# Substitutions in a minibinder against levodione reductase

The site on levodione reductase from Bacillaceae posed a problem of mixed chemistry: a binder had to cover nonpolar helix and strand surfaces while accommodating the charged and polar groups around them. All structures and binding outcomes described here were computed predictions, and none was measured.

Target sequence: MGAFFGLKYVLKQMKEQNSGAVVNTASNGGLLGAPGMSAYVASKHAVIGLNKTAALEMAEYNVRVNAVAPSGVDTAMMKSIEKNAMGENAGEARKQFEASVPLNRYATAEEIADLMLFLSSEKASFISGSYYRIDGAQGATSV

Starting minibinder, 89 residues: MRYRAIVSRRSGRIEATADSDDDGVITVENLDIGPDDRPALVVFSLDDPAELPRLVIRPGGADLAEQLRAAGLRAVEVTPTRLTVEVLN

Modelled complex:
């Protein structure tokens, strides 16, 4: 609810100004399923759906709407997974998740930030309604 | 936890960069961004790669303090040449 209120406010102002760009944060969990993570997966799929709909609705106002989809999970969800999966060995769960990424690590926050800044800039002037995996090839499977 | 802030123009040009103190307070100085500019601010952790960046894109004329708060940042000082924010956890 709070995230939707923030997005709605920003979109209203950009609509009135006939310009702007929005970058939402999705995840590979917004594109794929994951056992034991139904609430997280549902919320991230919703982000992808909202991203597409907002991009279509805001196009007439010259507002672009895109998303980034990193590998892994955000910090709060990762801590919950580590607690539930391994208890006292939370660091082992993180290492297992990182090892599943073909580039063998999570992206740095700076790498994700750089993509977000690009998508928000006029260098991305014809990019809208899209999502961009930044996931070290984790989601590049045949499915 | 150490943080970095980057401020960029609509063109994509990086205007300024600053790192936080130990309390998560970031002061970005030497800004030359007018009221009609539409800069982007991103704040991200230098220590925890799982913490997602916090992005604020000013639509111009909007209440910057509210936009910062929605991104988990508290406005400490805002002038034409300086922006100080605190990362909320």
């Amino acid at each position: 609810m709070g995230a939707f209120f923030g997005l709605k406010y920003v979109l209203k102002q950009m609509k009135e100004q006939n310009s702007g760009a929005v970058v939402n944060t999705a995840s590979n969990g917004g594109l794929l399923g994951a056992p034991g993570m139904s609430a997280y997966v549902a919320s991230k799929h919703a982000v992808i759906g909202l991203n597409k709909t907002a991009a279509l609705e805001m196009a007439e106002y010259n507002v672009r709407v895109n998303a980034v989809a990193p590998s892994g999970v955000d910090t709060a969800m990762m801590k919950s997974i580590e607690k539930n999966a391994m208890g006292e060995n939370a660091g082992e769960a993180r290492k297992q998740f990182e090892a599943s990424v073909p580039l063998n690590r999570y992206a740095t926050a700076e790498e994700i930030a750089d993509l977000m800044l690009f998508l928000s800039s006029e260098k991305a002037s014809f990019i809208s309604g899209s999502y961009y995996r930044i996931d070290g090839a984790q989601g590049a499977t045949s499915v | 936890m150490r943080y970095r802030a980057i401020v960029s123009r609509r063109s994509g040009r990086i205007e300024a960069t600053a790192d936080s103190d130990d309390d998560g307070v970031i002061t970005v100085e030497n800004l030359d961004i007018g009221p009609d500019d539409r800069p982007a601010l991103v704040v991200f952790s230098l220590d925890d790669p799982a913490e997602l960046p916090r992005l604020v894109i000013r639509p111009g004329g909007a209440d910057l303090a509210e936009q910062l708060r929605a991104a988990g940042l508290r406005a400490v000082e805002v002038t034409p040449t300086r922006l100080t924010v605190e990362v909320l956890n």

In the starting model, binder residues Ile6, Val42, Phe44, Pro53 and Leu55 lay against the target's helical stretch from Ala109 to Leu117. Binder Arg4, Arg10 and Asp48 formed salt bridges with target Glu110, Glu122 and Arg94, respectively.

Each mutant was made from, and compared with, the working design, meaning the best sequence up to that point. Below, target residues are marked as such, and all others belong to the binder.

## Pro59Tyr, Asp63Ile and Glu66Met

In the predictions, Pro59Tyr, Asp63Ile and Glu66Met together appeared neutral. The loop residues Pro59 and Asp63 had only grazed the target, whereas Tyr59 rested against target Met14 and Gln17, and Ile63 against target Gln13. Met66, in the helix, lost a faint contact with target Tyr9. The added packing brought no evident net gain, and the starting sequence remained the working design.

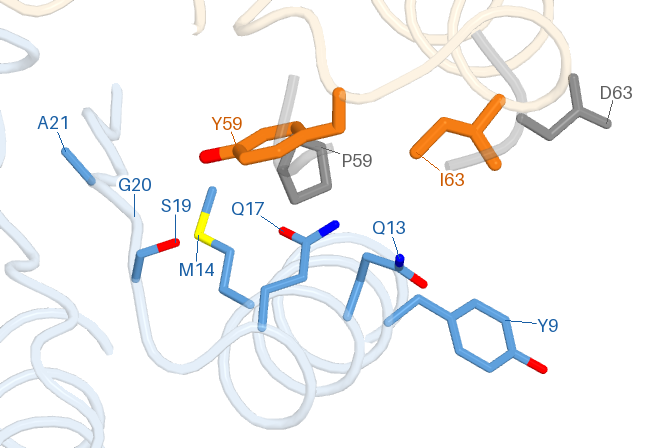
Pro59Tyr and Asp63Ile near target Gln13, Met14 and Gln17, with old side chains in gray, new ones in orange and target residues in blue. Each close-up shows one of several predicted models, with close polar atoms joined by dashes; the text counts only contacts that most of the models share.

## Phe44Arg and Leu55Ile

In predicted binding, the Phe44Arg/Leu55Ile mutant was severely impaired. Both are strand positions: Phe44 had covered target Ala109, Glu110 and Ala113, and Leu55 had met target Val23 and Met116. The mutant could not be placed reliably. A charge over the alanines or altered branching at position 55 could have been responsible.

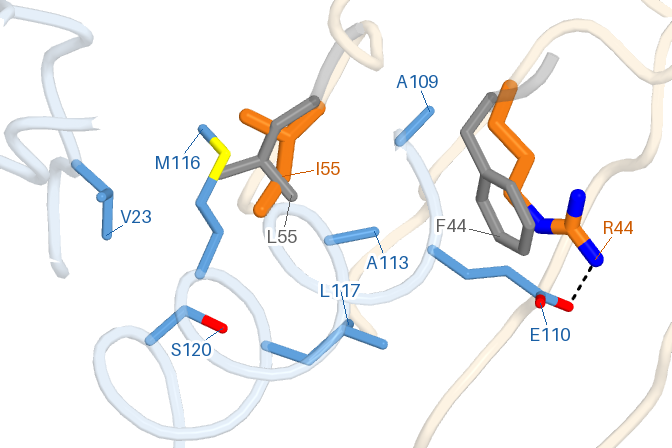
Phe44Arg and Leu55Ile with target Val23, Ala109, Glu110, Ala113 and Met116.

## Asp48Glu and Asp63Asn

The Asp48Glu/Asp63Asn mutant outperformed the working design in modelled binding. Glu48 preserved the loop's salt bridge to target Arg94, with an extra methylene that may have eased its reach. Where Asp63 had brushed target Gln13, Asn63 packed against target Tyr9 and hydrogen-bonded to it. Either change could have supplied the gain, and both were carried forward.

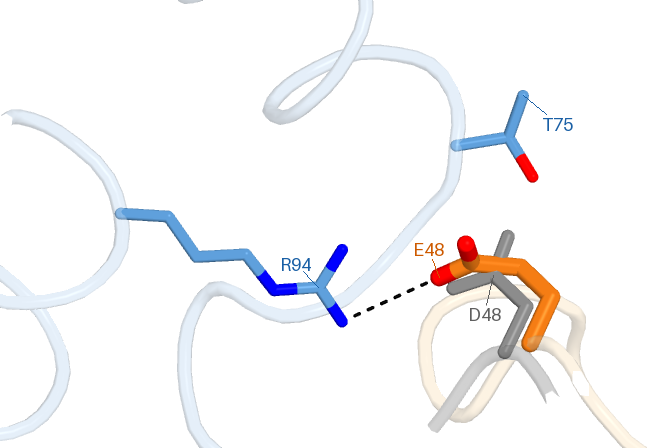
Asp48Glu with target Thr75 and Arg94.

## Glu48Asn and Arg58Val

With Glu48Asn and Arg58Val swapped in, the design became a weaker predicted binder. Neutral Asn48 lost the salt bridge and only skimmed target Thr75 and Arg94. Val58 gave up the arginine's light loop contacts with target Gln17 and Ser19. The missing charge pair seemed the likelier cause, although it was not isolated.

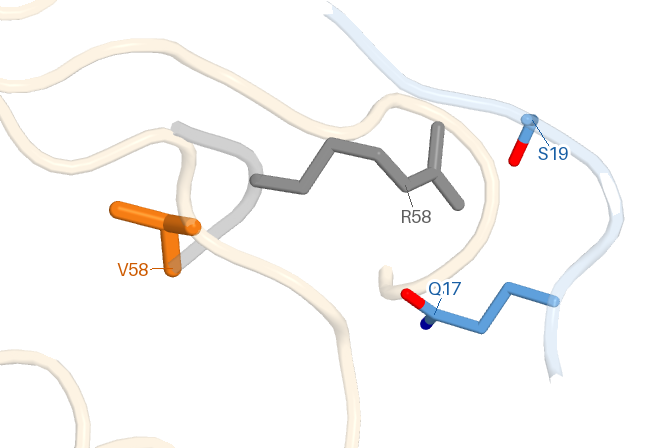
Arg58Val with target Gln17 and Ser19.

## Ser8Ile, Pro39Tyr and Arg69Phe

As modelled, Ser8Ile, Pro39Tyr and Arg69Phe appeared to compromise binding greatly. Ser8, on the first strand, had lightly touched target Leu117, while Pro39 in a loop and Arg69 in the helix had made no lasting contact. No dependable complex emerged, and these sparse contacts did not explain the loss.

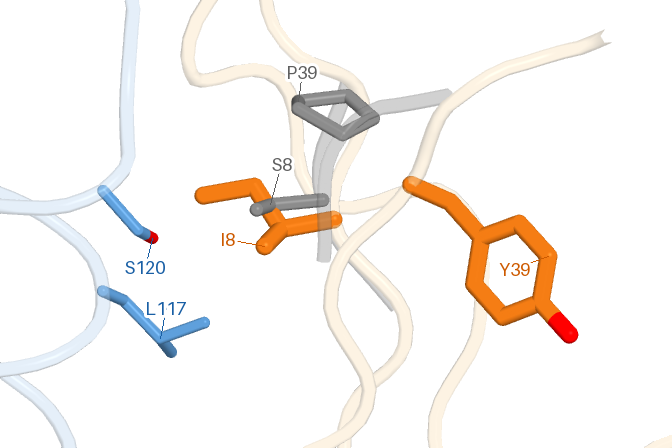
Ser8Ile and Pro39Tyr with target Leu117 and Ser120.

## Glu48Asp, Pro53Met and Leu55Asn

Computed binding of the Glu48Asp/Pro53Met/Leu55Asn mutant was heavily impaired. Pro53 had nestled its loop against target Ala109, Ile112, Ala113 and Met116, sharing the last with Leu55. The mutant's placement was uncertain. Because aspartate at position 48 had earlier supported the salt bridge, suspicion fell mainly on losing the rigid proline ring and putting an amide on a nonpolar surface.

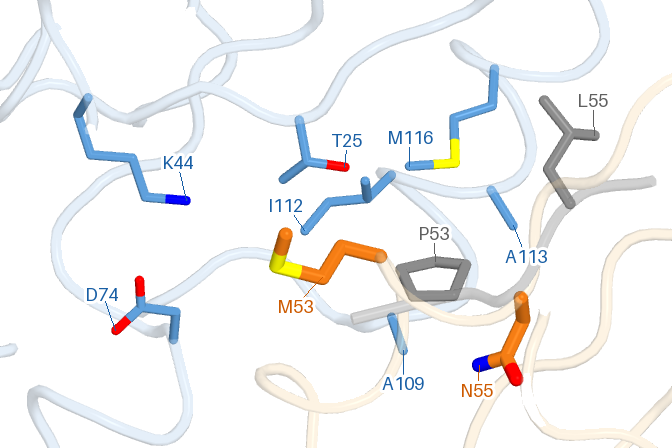
Pro53Met and Leu55Asn, overlaid on the earlier design's pose, with target Ala109, Ile112, Ala113 and Met116.

## Glu48Arg, Leu52Phe and Arg58His

The Glu48Arg/Leu52Phe/Arg58His mutant fell far short of the working design in predicted binding. Arg48 lost the bridge to target Arg94 and brought a positive charge near target Lys79. Phe52 kept the leucine's loop contact with target Thr25 and added target Pro70 and Asp74. His58 made no stable contact, although Pro59 now met target Gln13. The charge reversal plausibly outweighed any benefit from extra packing.

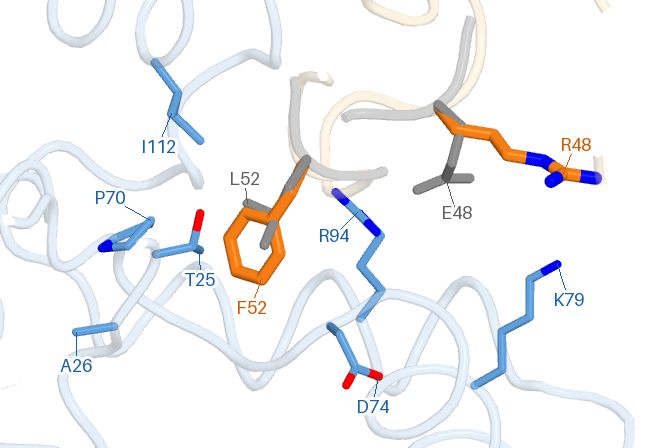
Leu52Phe and Glu48Arg with target Thr25, Pro70, Asp74, Lys79 and Arg94.

## Val42Lys and Ser45Leu

Introducing Val42Lys and Ser45Leu gave a much weaker predicted binder. Val42 had sat against target Ala113 and Leu117, and Ser45, on the same strand, had just reached target Ala109. No reliable binding mode was found. Burying a lysine charge on nonpolar residues would be costly, though the larger Leu45 may also have contributed.

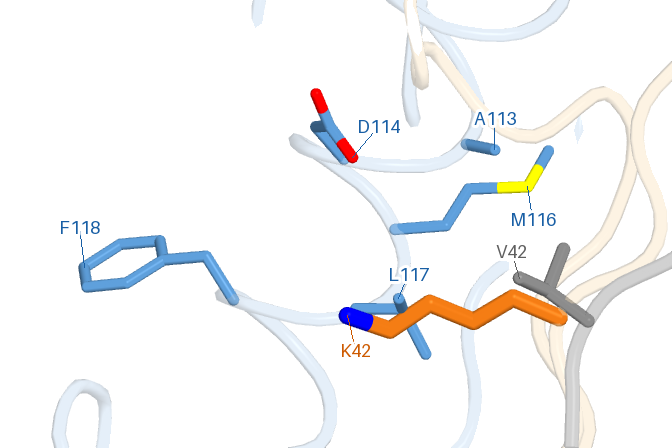
Val42Lys, superimposed on the earlier design's pose, with target Ala113, Met116 and Leu117.

## Ser8Trp, Arg69Leu and Ala70Trp

According to the calculation, Ser8Trp, Arg69Leu and Ala70Trp appeared to weaken binding sharply. Trp8 turned the serine's faint contact with target Leu117 into packing and hydrogen-bonded to target Ser120. In the helix, Trp70 newly reached target Gly6, while position 69 stayed unengaged. However, Ile6 and Val42 both lost their packing against target Leu117, suggesting that the indole at position 8 had displaced them.

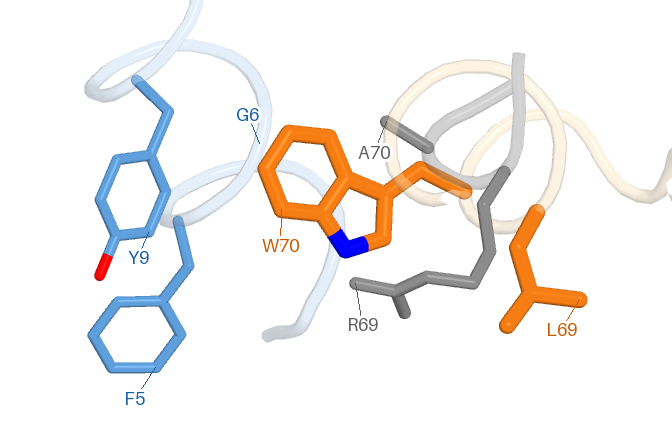
Ala70Trp and Arg69Leu with target Phe5, Gly6 and Tyr9.

## Pro39Phe and Phe44His

In modelled binding, the Pro39Phe/Phe44His mutant was greatly impaired. Its position on the target was unresolved. Pro39 had made no steady contact, so Phe44His was the more direct suspect: histidine is aromatic, but smaller and more polar than phenylalanine, and probably covered target Ala109 and Ala113 less well.

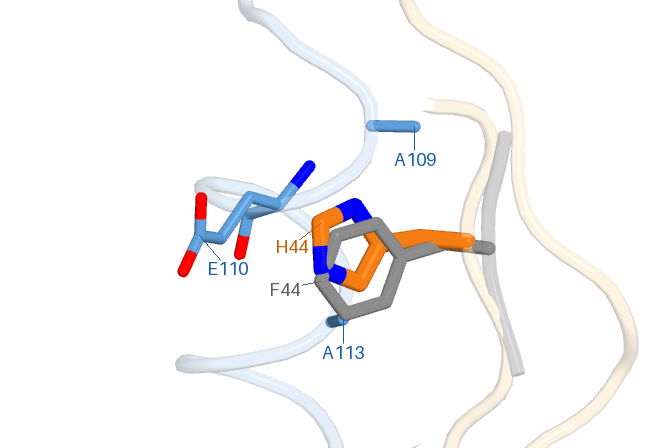
Phe44His, laid onto the earlier design's pose, with target Ala109, Glu110 and Ala113.

## Ala50Pro, Glu51Thr and Leu52Pro

The Ala50Pro/Glu51Thr/Leu52Pro mutant underperformed the working design in computed binding. Ala50 had shared a hydrogen bond with target Thr75, main chain to main chain; Pro50 still bonded to that residue but lost this pairing. Position 51 remained marginal, and Pro52 only grazed target Thr25, where leucine had packed. The prolines, lacking amide hydrogens and restricting the backbone, may have distorted the loop. A new contact between Glu66 and target Tyr9 did not compensate.

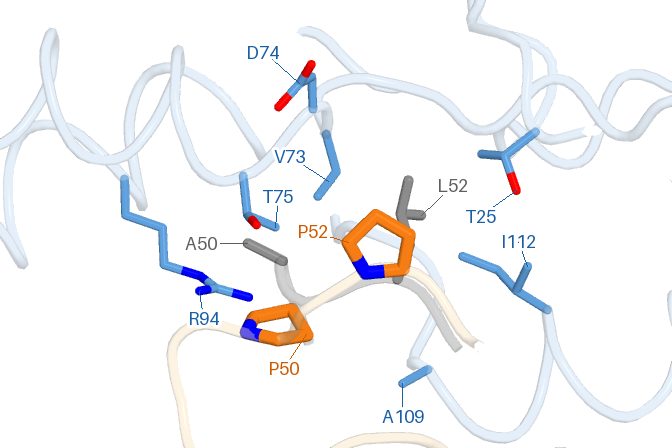
Ala50Pro and Leu52Pro with target Thr25, Asp74 and Thr75.

## Ala40Leu, Arg58Ile and Ala70Arg

With Ala40Leu, Arg58Ile and Ala70Arg, the design ended up a far weaker predicted binder. Leu40, on a strand, pressed against target Leu117 and Ser120, which alanine had scarcely reached. Arg70 gained target Tyr9 and Arg38 hydrogen-bonded to target Gln17, while position 58 lost its light contacts. Meanwhile, Arg10 lost its salt bridge and packing with target Glu122, and Ile57 left target Ala21. Bulk at position 40 may have shifted this edge of the binder.

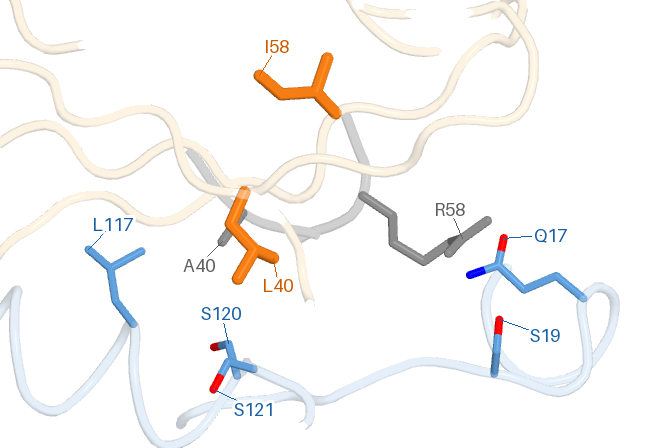
Ala40Leu and Arg58Ile with target Gln17, Ser19, Leu117 and Ser120.

## Pro39Tyr, Val42Ile and Ala50Val

In the predictions, Pro39Tyr, Val42Ile and Ala50Val appeared to boost binding. Ile42 retained the valine's contacts with target Ala113 and Leu117 and added target Met116. Val50 kept the main-chain bond to target Thr75 while gaining packing against target Asp74, Thr75, Met78 and Tyr106. Tyr39, like the proline, made no lasting contact. Modest nonpolar growth that preserved existing interactions probably helped, although no substitution could be credited alone. All three entered the working design.

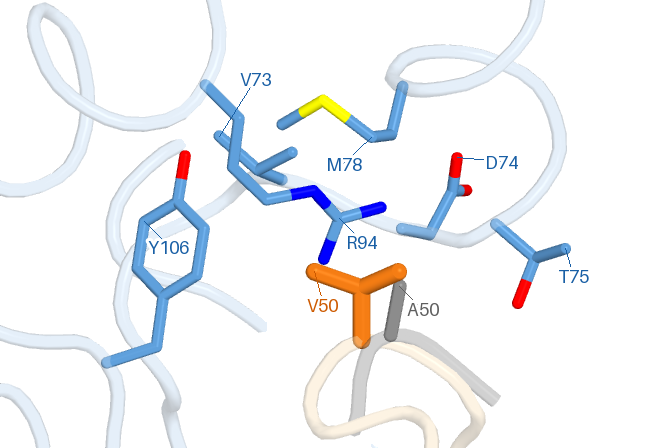
Ala50Val with target Asp74, Thr75, Met78 and Tyr106.

## Arg38Pro, Phe44Ile and Glu66Arg

Predicted binding of the Arg38Pro/Phe44Ile/Glu66Arg mutant was severely impaired, and no trustworthy complex was obtained. The substitutions removed the loop arginine that had hydrogen-bonded to target Ser19 and reversed a charge near target Tyr9. Isoleucine kept position 44 nonpolar, so the result hinted, without proving, that the flat phenyl ring mattered too.

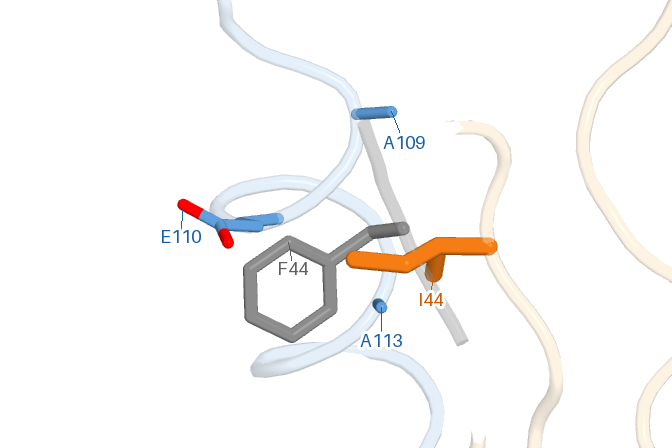
Phe44Ile with target Ala109, Glu110 and Ala113.

## Arg10Ala and Ile42Leu

The Arg10Ala/Ile42Leu mutant trailed the working design by a wide margin in modelled binding. Ala10 kept the loop's main-chain hydrogen bond and packing with target Glu122 but could not form the salt bridge. Leu42 held target Ala113 and Leu117 but lost target Met116. Valine had also lacked that contact in earlier working designs, which pointed toward the lost charge pair, although leucine's different branching may have added to the cost.

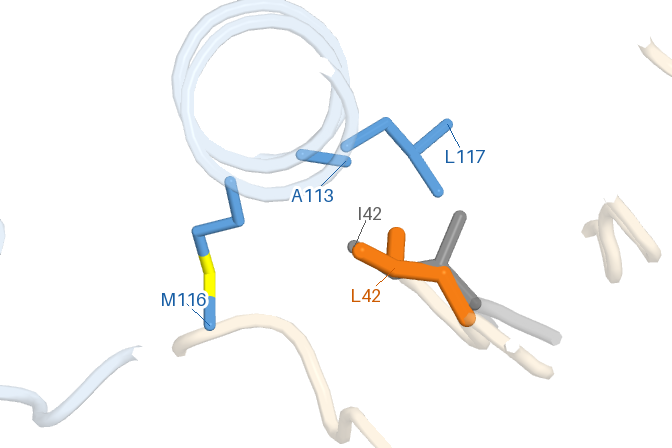
Ile42Leu with target Ala113, Met116 and Leu117.

## Arg10Ala, Arg38Ala and Leu55Gly

Swapping in Arg10Ala, Arg38Ala and Leu55Gly left a much weaker predicted binder that could not be positioned with confidence. The truncations removed side chains from residues that had engaged target Glu122, Ser19, Val23 and Met116. Glycine may also have loosened its strand, but these effects could not be separated.

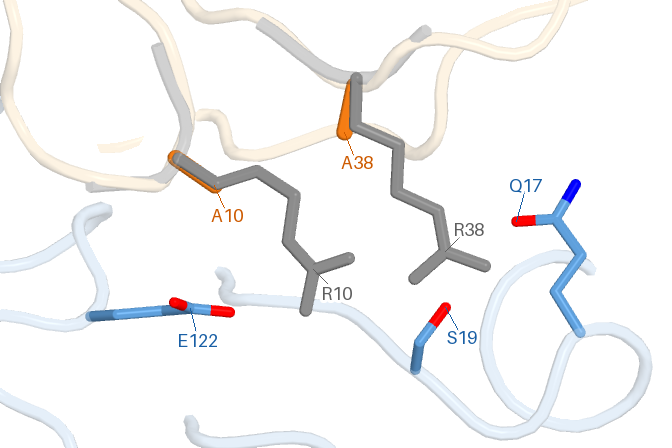
Arg10Ala and Arg38Ala, overlaid on the earlier design's pose, with target Gln17, Ser19 and Glu122.

## Ile6Leu, Glu51Asn and Asn63Leu

As computed, Ile6Leu, Glu51Asn and Asn63Leu appeared to compromise binding severely. Ile6 had rested on target Leu117, Glu51 had skimmed target Thr75 and Ala109, and Asn63 by then only brushed target Tyr9 and Gln13. The mutant had no well-defined placement. Losing a β-branched strand residue at position 6 may have mattered, but the contacts did not settle the cause.

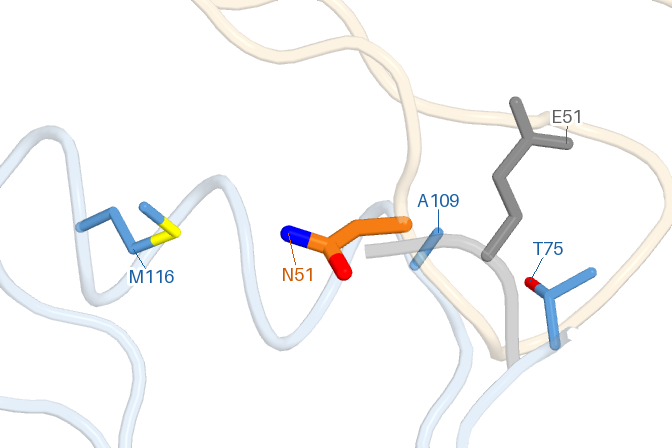
Glu51Asn, superimposed on the earlier design's pose, with target Thr75, Ala109 and Met116.

## Pro39Tyr, Val42Ile, Asp48Glu, Ala50Val and Asp63Asn combined

The best design overall carried these five substitutions. It was predicted to bind better than the starting minibinder, and its interface was modelled with confidence.

Final sequence: MRYRAIVSRRSGRIEATADSDDDGVITVENLDIGPDDRYALIVFSLDEPVELPRLVIRPGGANLAEQLRAAGLRAVEVTPTRLTVEVLN

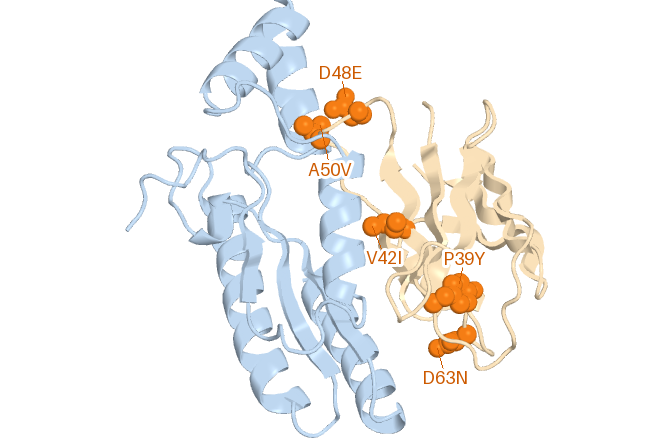
The final complex, with the target in pale blue, the binder in pale orange and side chains that differ from the start as orange spheres.

Because every mutant combined substitutions, the preferences at single positions remained inferences. The predictions favored a closely fitted nonpolar core: isoleucine at positions 6 and 42 against target Leu117, phenylalanine at 44 and proline at 53 over target Ala109 and Ala113, and leucine at 55 against target Val23 and Met116. In the adjoining loop, they favored a compact nonpolar residue such as Val50, with its main chain paired to target Thr75, and retained Leu52 against target Thr25.

Around the core, the predictions favored complementary charges, with an acidic residue at 48 facing target Arg94 and arginine at 10 facing target Glu122. Arg4, which was never varied, paired with target Glu110, and Arg38 hydrogen-bonded to target Ser19. The predictions disfavored mutants with polar or charged core residues, a neutral or positive residue at 48, prolines at 50 and 52, or added bulk at 8 and 40. New contacts did not improve predicted binding when they came at the expense of core packing or salt bridges.